# Side-chain changes in an antibody Fv against a stress-response A/B barrel protein

The target is a stress-response A/B barrel domain-containing protein from Ktedonobacteria.

Target sequence: MVTHVVLVQPKAETTKEQIETVLKQAQALKDIIPGIQDAHGGKNLSQHTQGYQYGLVMHFDSMQHLQEYLPHPAHLIVAKEIVSLSDNLIEFNLAQ

Starting Fv, numbered sequentially along each chain: VH: EVQLVQSGAEVKKPGSSVKVSCKASGGTFSLSAFSWVRQAPGQGLEWMGGIRPILDAINYAQKFQGRVTITADESTSTAYMELSSLRSEDTAVYYCARFQYDDSGPLKVSWGQGTLVTVSS VL: NFMLTQPHSVSESPGKTVTISCTRSSGSIGSYYVYWYQQRPGSAPTTVIYRNDKRPSGVPDRFSGSIDSSSNSASLTISGLKTEDEADYYCQSGDELNLIFVFGGGTKLTVL

Backbone model:
């Protein structure tokens, strides 16, 4: 199992509705792209966010499934939208 | 059928620059990754850098950092590689390679025909 | 930041089987897909294996690819060798997210 975490620092002009919509689209990728066990996205509830106010957590069956996800057309379309709404992103991947 | 057509051979003097084009047909251009790979006479394949146009994501091999510029133009479905401050050891065939993906995962890699760049005085 | 190591050359007789290895220096070979390319003199490379073990249309089934996690390597196996198989063979892998593509040094296959 591989855990894939993306922390999102939205642009000042990005609305709550915009970021929540794109995170919902990202979560829906589990129904399109093979090997996603689950996907969760939403507001960062920490007091120590450093501007990373939103995040996405996905669990993959294997490293190969994560590797297939990253260049997948459905993911790239969502990734482009997240990048356009964000000042910065942090990605963290962890193998179990 | 996916096809990559590169610009023609070039003869350059040391210290000049060369810009090689790679025109792609088939598939969605911006969803691909494009890689630039060169091969000096009698040598193996050497990766130079790559681009994923949809994200405007670019990375260069450390050896070429500062001398190579890779770009893409979605409106013409063309990737470019420019190598500056040319030396005789830059004499090589330059290839573009296209990595495409669909809902089933990675497809075979497509290669351009190669562009011979000769650097001589 | 890893390397792929291939033997410089291999040779074998027609009709026999050859295996070309591709050993990853650090990290797991299974982390990224492995591709194999054939290059005949004066020609551009062509893909003979993608996604570790898949053959493109038109590539004979005597070409096969495999991954061995215990030796941290990929292999290209060519059975029933023909003189037309004489070429250079390259393995390639890489980190798709960071646009890092790593090529092996290449293996010259001679069919005697």
């Amino acid at each position: 199992m591989v855990t894939h975490v993306v922390l999102v620092q939205p642009k000042a002009e990005t609305t709550k509705e915009q970021i929540e919509t794109v995170l919902k689209q990202a979560q829906a990728l589990k129904d399109i792209i093979p090997g996603i066990q689950d996907a969760h996205g939403g507001k960062n509830l920490s007091q120590h966010t450093q501007g990373y106010q939103y995040g996405l957590v996905m669990h993959f069956d294997s490293m190969q499934h994560l590797q297939e996800y990253l260049p997948h057309p459905a993911h790239l379309i969502v990734a482009k939208e997240i990048v356009s709404l964000s000042d910065n992103l942090i990605e963290f991947n962890l193998a179990q | 059928e996916v096809q990559l057509v590169q610009s023609g051979a070039e003869v350059k003097k040391p210290g000049s620059s060369v810009k090689v084009s790679c025109k792609a047909s088939g598939g969605t251009f911006s969803l691909s990754a494009f890689s630039w790979v060169r091969q000096a006479p009698g040598q193996g394949l050497e990766w130079m850098g790559g681009i994923r146009p949809i994200l405007d994501a670019i990375n260069y091999a450390q050896k070429f950092q500062g001398r190579v510029t890779i770009t893409a133009d979605e409106s013409t479905s063309t990737a470019y590689m420019e190598l500056s401050s040319l030396r005789s050891e830059d004499t090589a065939v330059y290839y573009c390679a296209r990595f495409q993906y669909d809902d089933s995962g990675p497809l075979k890699v497509s290669w351009g025909q190669g562009t011979l760049v000769t650097v001589s005085s | 930041n890893f390397m792929l190591t291939q033997p410089h050359s291999v040779s074998e007789s027609p009709g026999k089987t050859v295996t070309i290895s591709c050993t990853r220096s650090s990290g797991s070979i299974g982390s990224y897909y492995v591709y194999w390319y054939q290059q005949r003199p004066g020609s551009a490379p062509t893909t003979v294996i993608y996604r570790n073990d898949k053959r493109p249309s038109g590539v004979p089934d005597r070409f096969s690819g495999s991954i061995d996690s215990s030796s941290n390597s990929a292999s290209l196996t060519i059975s029933g060798l023909k003189t037309e198989d004489e070429a250079d063979y390259y393995c390639q892998s890489g980190d798709e997210l960071n646009l890092i593509f790593v090529f092996g040094g290449g293996t010259k296959l001679t069919v005697l």

All structures and binding outcomes here are computed predictions, not measurements.

## VH Ile54Glu

VH Ile54, in CDR-H2, rests against the target's helical residues Leu76 and Lys80 and is changed to glutamate. The variant's predicted interaction loses much strength against the running best, here the starting design. No reliable bound arrangement emerges. Although glutamate could in principle pair with lysine, the fit of isoleucine against the nonpolar parts of these side chains probably matters more.

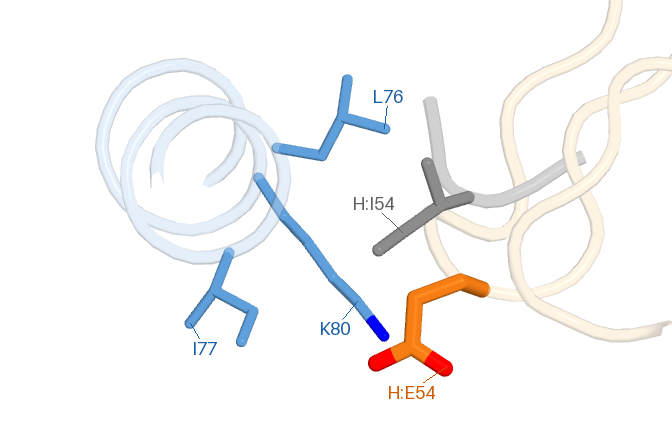
VH Ile54Glu, with the old side chain in gray, the new one in orange, and target Leu76, Ile77 and Lys80 in blue. These views use one predicted model apiece and draw its polar contacts as dashes; a bond that most other predictions lack is treated as absent in the text.

## VH Ile54Gln

The same isoleucine, lying on target Leu76 and Lys80, becomes glutamine. With Ile54Gln in place, predicted binding falls steeply, and the Fv cannot be positioned with confidence. Glutamine is neutral, so negative charge alone is unlikely to explain the glutamate result.

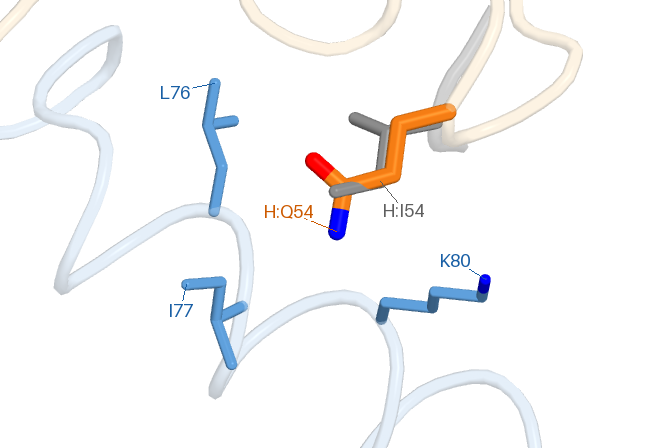
VH Ile54Gln, overlaid on the earlier design's pose, beside target Leu76, Ile77 and Lys80.

## VH Arg52Ala

VH Arg52, a CDR-H2 residue touching target Leu76, is shortened to alanine. Under Arg52Ala, computed affinity for the target goes down sharply. The modelled complex is too uncertain to assign contacts, but a methyl group presumably cannot replace the packing or loop support that arginine supplies.

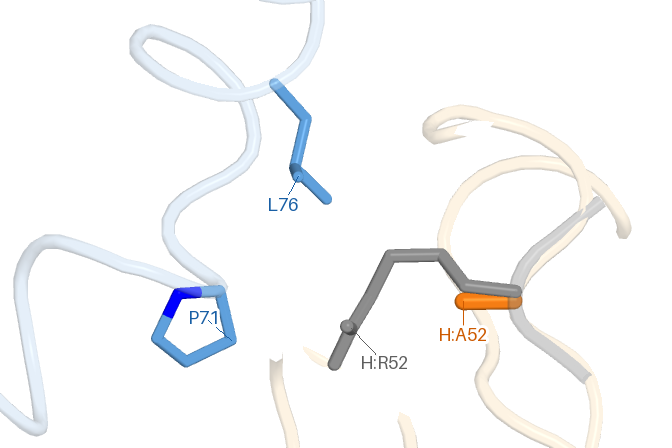
VH Arg52Ala, superimposed on the earlier design's pose, with target Pro71 and Leu76.

## VH Leu31Met

In CDR-H1, VH Leu31 contacts target Pro73 and Leu76 and is replaced by methionine. The modelled interaction of the Leu31Met variant gains strength over the running best, and the change is carried forward. Methionine keeps both partners and also reaches target Ile77. Its longer, flexible side chain likely covers more of this hydrophobic stretch of helix.

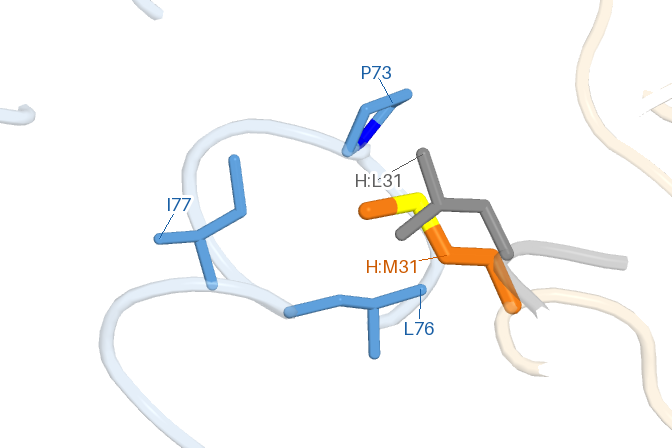
VH Leu31Met alongside target Pro73, Leu76 and Ile77.

## VH Leu55Phe

Phenylalanine replaces VH Leu55 of CDR-H2, which sits against target Ala79 and Lys80 in the running best. With Leu55Phe in place, binding is predicted to fall a long way. The design finds no dependable placement, perhaps because a rigid ring is too bulky for the space leucine occupies against the helix.

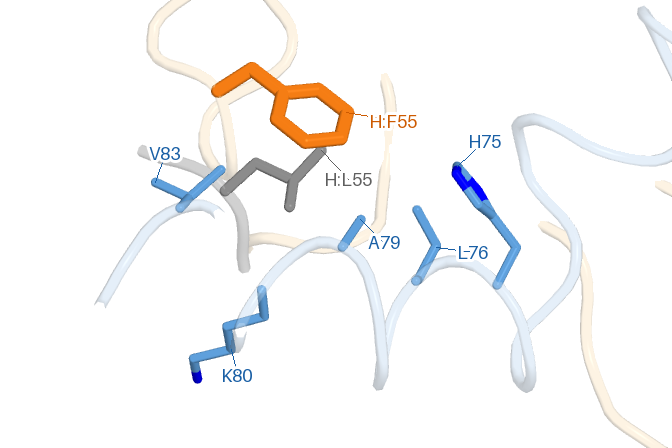
VH Leu55Phe among target His75, Leu76, Ala79, Lys80 and Val83.

## VH Ile54Leu

VH Ile54, still touching target Leu76 and Lys80, is exchanged for its isomer leucine. Under Ile54Leu, expected affinity goes down greatly, and the binding geometry becomes uncertain. Hydrophobicity alone seems insufficient here: moving the branch point outward by one carbon may spoil the fit to the helix or alter the loop's shape.

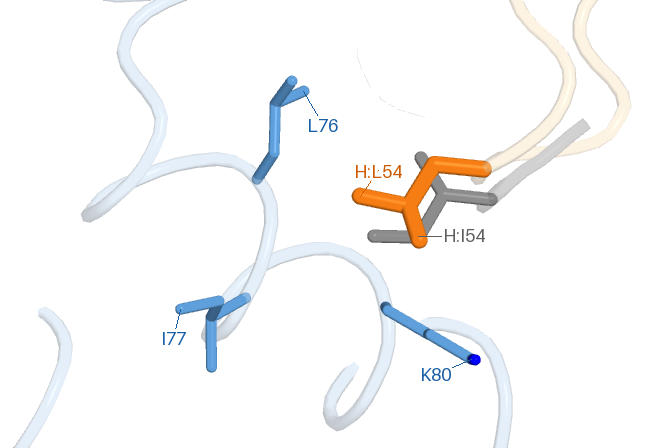
VH Ile54Leu near target Leu76, Ile77 and Lys80.

## VH Tyr101Met

VH Tyr101 in CDR-H3 lies along target Pro71, His72 and Pro73, where a loop enters a helix, and is changed to methionine. The variant's computed interaction roughly keeps the strength of the running best, so tyrosine stays. Methionine holds target His72 and Pro73 but gives up Pro71, suggesting that neither the ring nor its hydroxyl is essential.

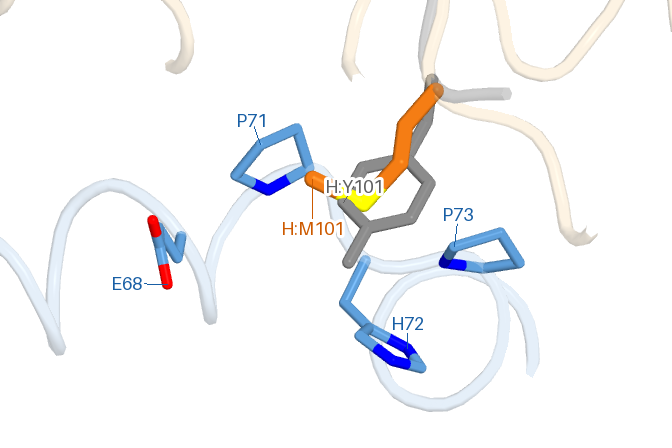
VH Tyr101Met with target Glu68, Pro71, His72 and Pro73.

## VH Ile54Met

This design puts methionine in place of VH Ile54, the partner of target Leu76 and Lys80. With Ile54Met in place, modelled binding falls, though less than with the earlier replacements at this position. No trustworthy complex results. A flexible nonpolar chain may partly imitate isoleucine without reproducing its shape.

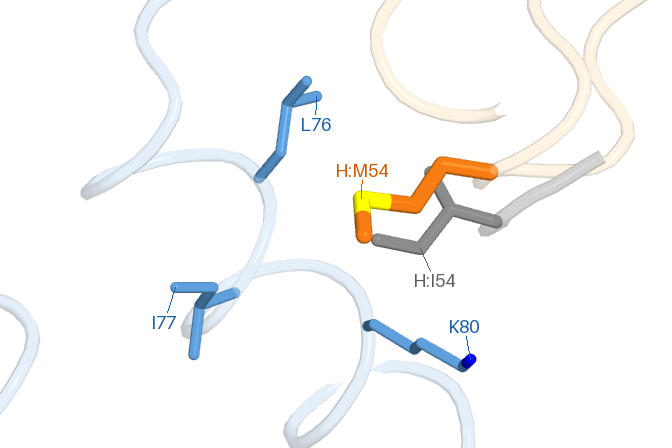
VH Ile54Met next to target Leu76, Ile77 and Lys80.

## VH Ile54Trp

Tryptophan is introduced where VH Ile54 meets target Leu76 and Lys80. Under Ile54Trp, predicted affinity goes far down, and the Fv has no well-defined position on the target. The large indole probably cannot be accommodated at a site suited to a compact, branched residue.

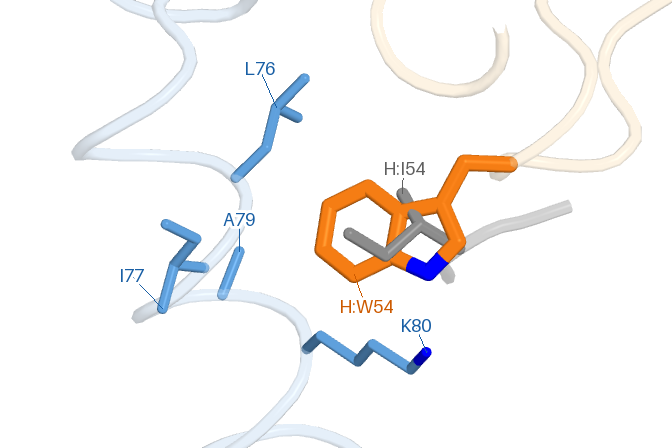
VH Ile54Trp with target Leu76, Ile77, Ala79 and Lys80.

## VL Leu97Lys

VL Leu97, in CDR-L3, leans on the target's helical residue Leu70 and becomes lysine. The interaction made by the Leu97Lys variant is predicted to lose a great deal of strength against the running best. Its contacts cannot be reliably assigned. A likely cost is placing a charged group, which prefers water, against a hydrophobic surface.

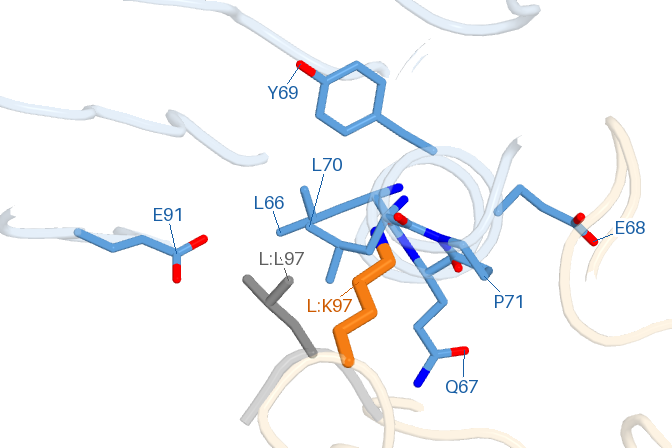
VL Leu97Lys, laid onto the earlier design's pose, with target residues including Gln67, Leu70, Pro71 and Glu91.

## VH Arg52Gly

VH Arg52, which only grazes target Pro71 and Leu76 in the running best, is changed to glycine. With Arg52Gly in place, computed binding falls heavily, and no convincing bound structure is found. Such light contacts do not explain the loss. Together with the alanine result, it suggests that arginine helps to organize CDR-H2 or neighboring loops.

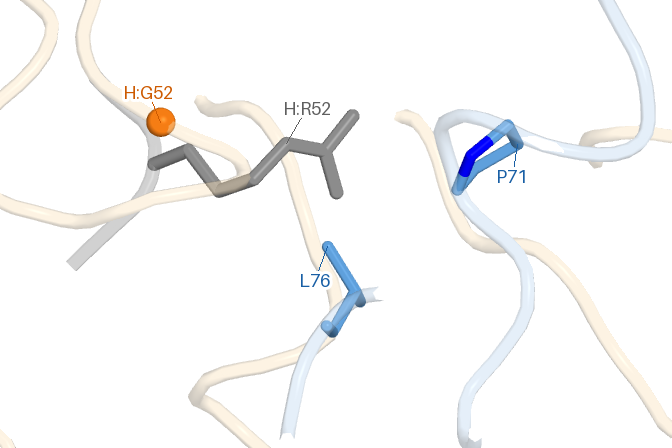
VH Arg52Gly beside target Pro71 and Leu76.

## VL Ser31Asp

VL Ser31 of CDR-L1, linked to target Gln67 by a backbone hydrogen bond, becomes aspartate. Under Ser31Asp, predicted affinity goes up sharply, and this design, which also carries VH Leu31Met, becomes the running best.

The aspartate trades that bond for contact with target Met63. Elsewhere, VL Asp95 gains a hydrogen bond to target Gln67, and VH Arg52 settles against target Pro71 and Leu76. The new carboxylate shows no salt bridge to the target, so the benefit may come from a wider adjustment in how the Fv sits.

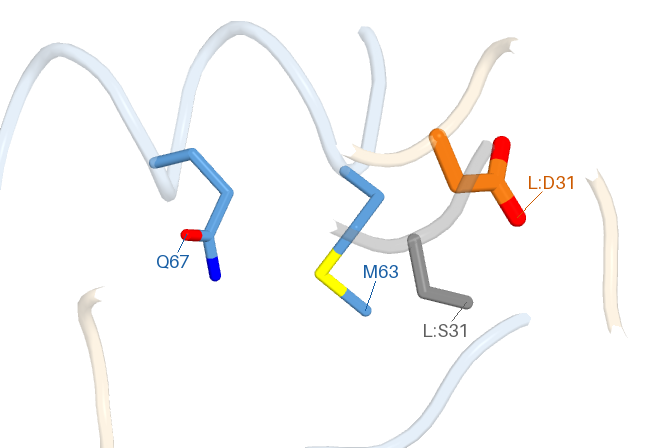
VL Ser31Asp with target Met63 and Gln67.

## VH Ile54Thr

In the new running best, VH Ile54 again contacts target Leu76 and Lys80, and it is replaced by threonine. The variant's modelled interaction loses much of its strength, leaving the Fv's placement unresolved. Threonine branches at the same carbon as isoleucine but is smaller and polar, so the site appears to need nonpolar bulk as well as branching.

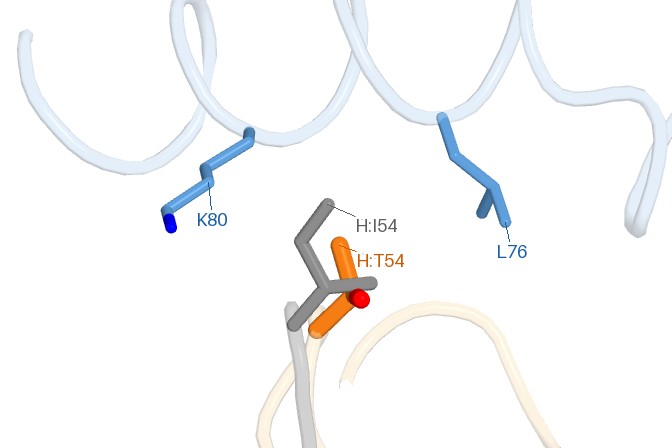
VH Ile54Thr near target Leu76 and Lys80.

## VL Leu97Phe

VL Leu97, resting on target Leu70, is changed to phenylalanine. With Leu97Phe in place, predicted binding rises, and the change joins the running best.

The ring retains target Leu70 and extends to His75, while neighboring VL Asn98 gains a hydrogen bond to Glu91 on a target strand. VH Arg52 eases away from target Pro71 and Leu76, and VH Leu55 loses contact with Leu76. Broader packing and the added bond around CDR-L3 plausibly outweigh those losses.

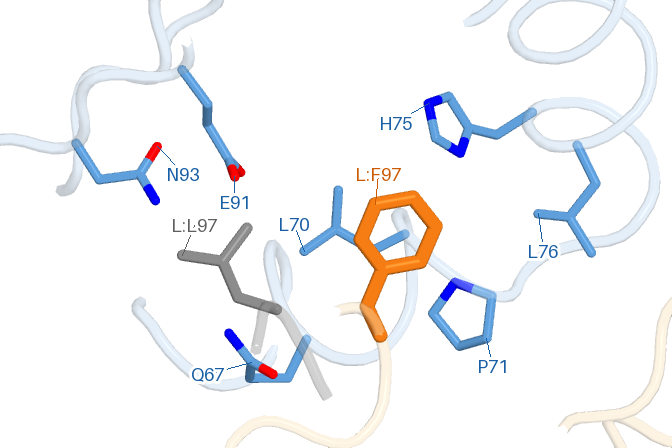
VL Leu97Phe among target residues including Leu70, Pro71, His75 and Glu91.

## VH Leu107Tyr

Tyrosine replaces VH Leu107, a CDR-H3 residue touching target Pro71. Under Leu107Tyr, computed affinity holds about steady, and the change is not kept. Tyrosine maintains the contact and VH Pro106 also meets target Pro71, but VL Tyr33 loses its packing against target Glu68. The gain and loss may offset each other.

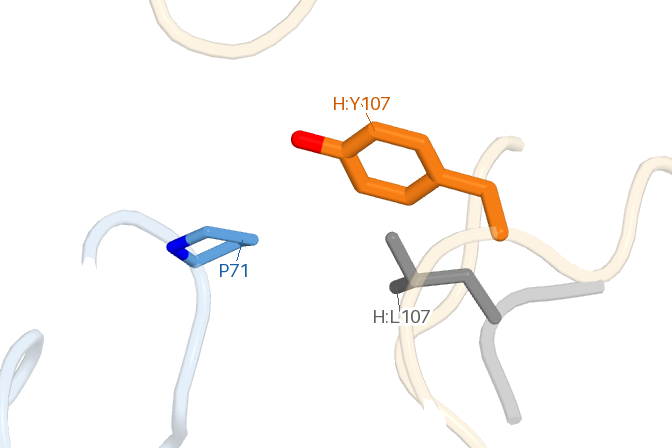
VH Leu107Tyr next to target Pro71.

## VL Asp95Glu

VL Asp95 in CDR-L3, now in only marginal contact with target Gln67, is lengthened to glutamate. The interaction made by the Asp95Glu variant is expected to keep about the strength of the running best, and aspartate remains. Glutamate makes no persistent contact with the target. With the charge preserved and little contact to lose, the change probably disturbs little.

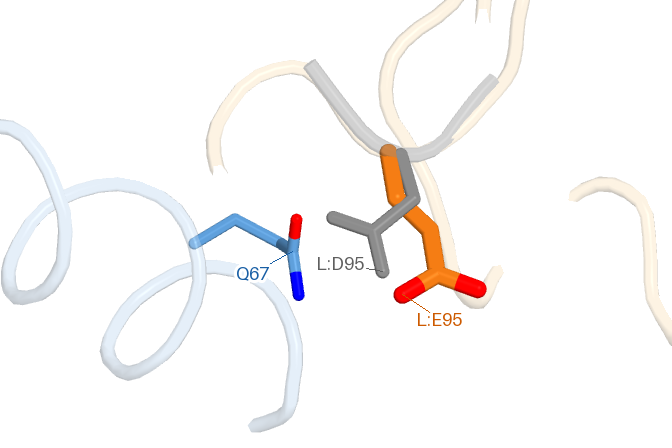
VL Asp95Glu beside target Gln67.

## VL Phe97Met

VL Phe97, which spans target Leu70 and His75, becomes methionine. With Phe97Met in place, modelled binding falls steeply, so phenylalanine is retained. Methionine touches target Leu70 but not His75, and the bond between VL Asn98 and target Glu91 disappears. Both features arrive and leave with the ring, suggesting that it provides packing and also helps position its neighbor.

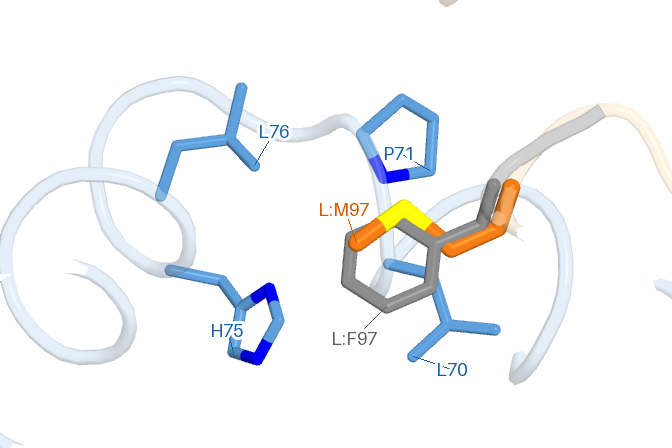
VL Phe97Met with target Leu70, Pro71, His75 and Leu76.

## VH Leu31Met with VL Ser31Asp and VL Leu97Phe

The best design overall combines these three changes. It has a confidently modelled interface and is predicted to bind far better than the starting Fv.

Final sequence: VH: EVQLVQSGAEVKKPGSSVKVSCKASGGTFSMSAFSWVRQAPGQGLEWMGGIRPILDAINYAQKFQGRVTITADESTSTAYMELSSLRSEDTAVYYCARFQYDDSGPLKVSWGQGTLVTVSS VL: NFMLTQPHSVSESPGKTVTISCTRSSGSIGDYYVYWYQQRPGSAPTTVIYRNDKRPSGVPDRFSGSIDSSSNSASLTISGLKTEDEADYYCQSGDEFNLIFVFGGGTKLTVL

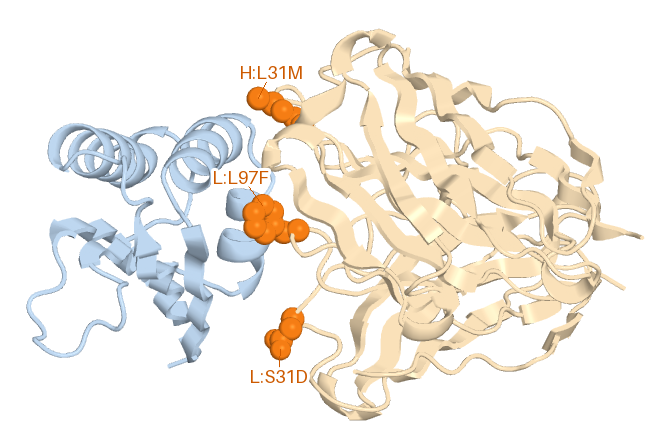
The whole final complex, with the target in pale blue, the binder in pale orange and the side chains that differ from the start as orange spheres.

The predictions favor closely fitted nonpolar side chains along the target surface from Leu70 to Lys80. A flexible methionine at VH 31 covers target Pro73, Leu76 and Ile77, isoleucine at VH 54 fits Leu76 and Lys80, and leucine at VH 55 meets Ala79 and Lys80. An aromatic ring at VL 97 bridges target Leu70 and His75, with VL Asn98 hydrogen bonding to target Glu91. VH Tyr101 and Leu107, over the target loop around Pro71, are more tolerant, accepting methionine and tyrosine respectively without predicted gain.

On the more polar stretch from target Met63 to Glu68, the models favor aspartate over serine at VL 31. VL Tyr32 and Tyr33 supply packing here, VL Gly30 makes a backbone hydrogen bond to target Gln64, and target Glu68 takes a hydrogen bond from VL Tyr33 and a salt bridge from VL Arg51. These supporting residues are not tested by substitution.

The predictions argue against replacing VH Ile54, even with leucine, against phenylalanine at VH 55, and against lysine or methionine at VL 97. They also favor keeping VH Arg52, whose sparse contacts with the target appear to understate its importance.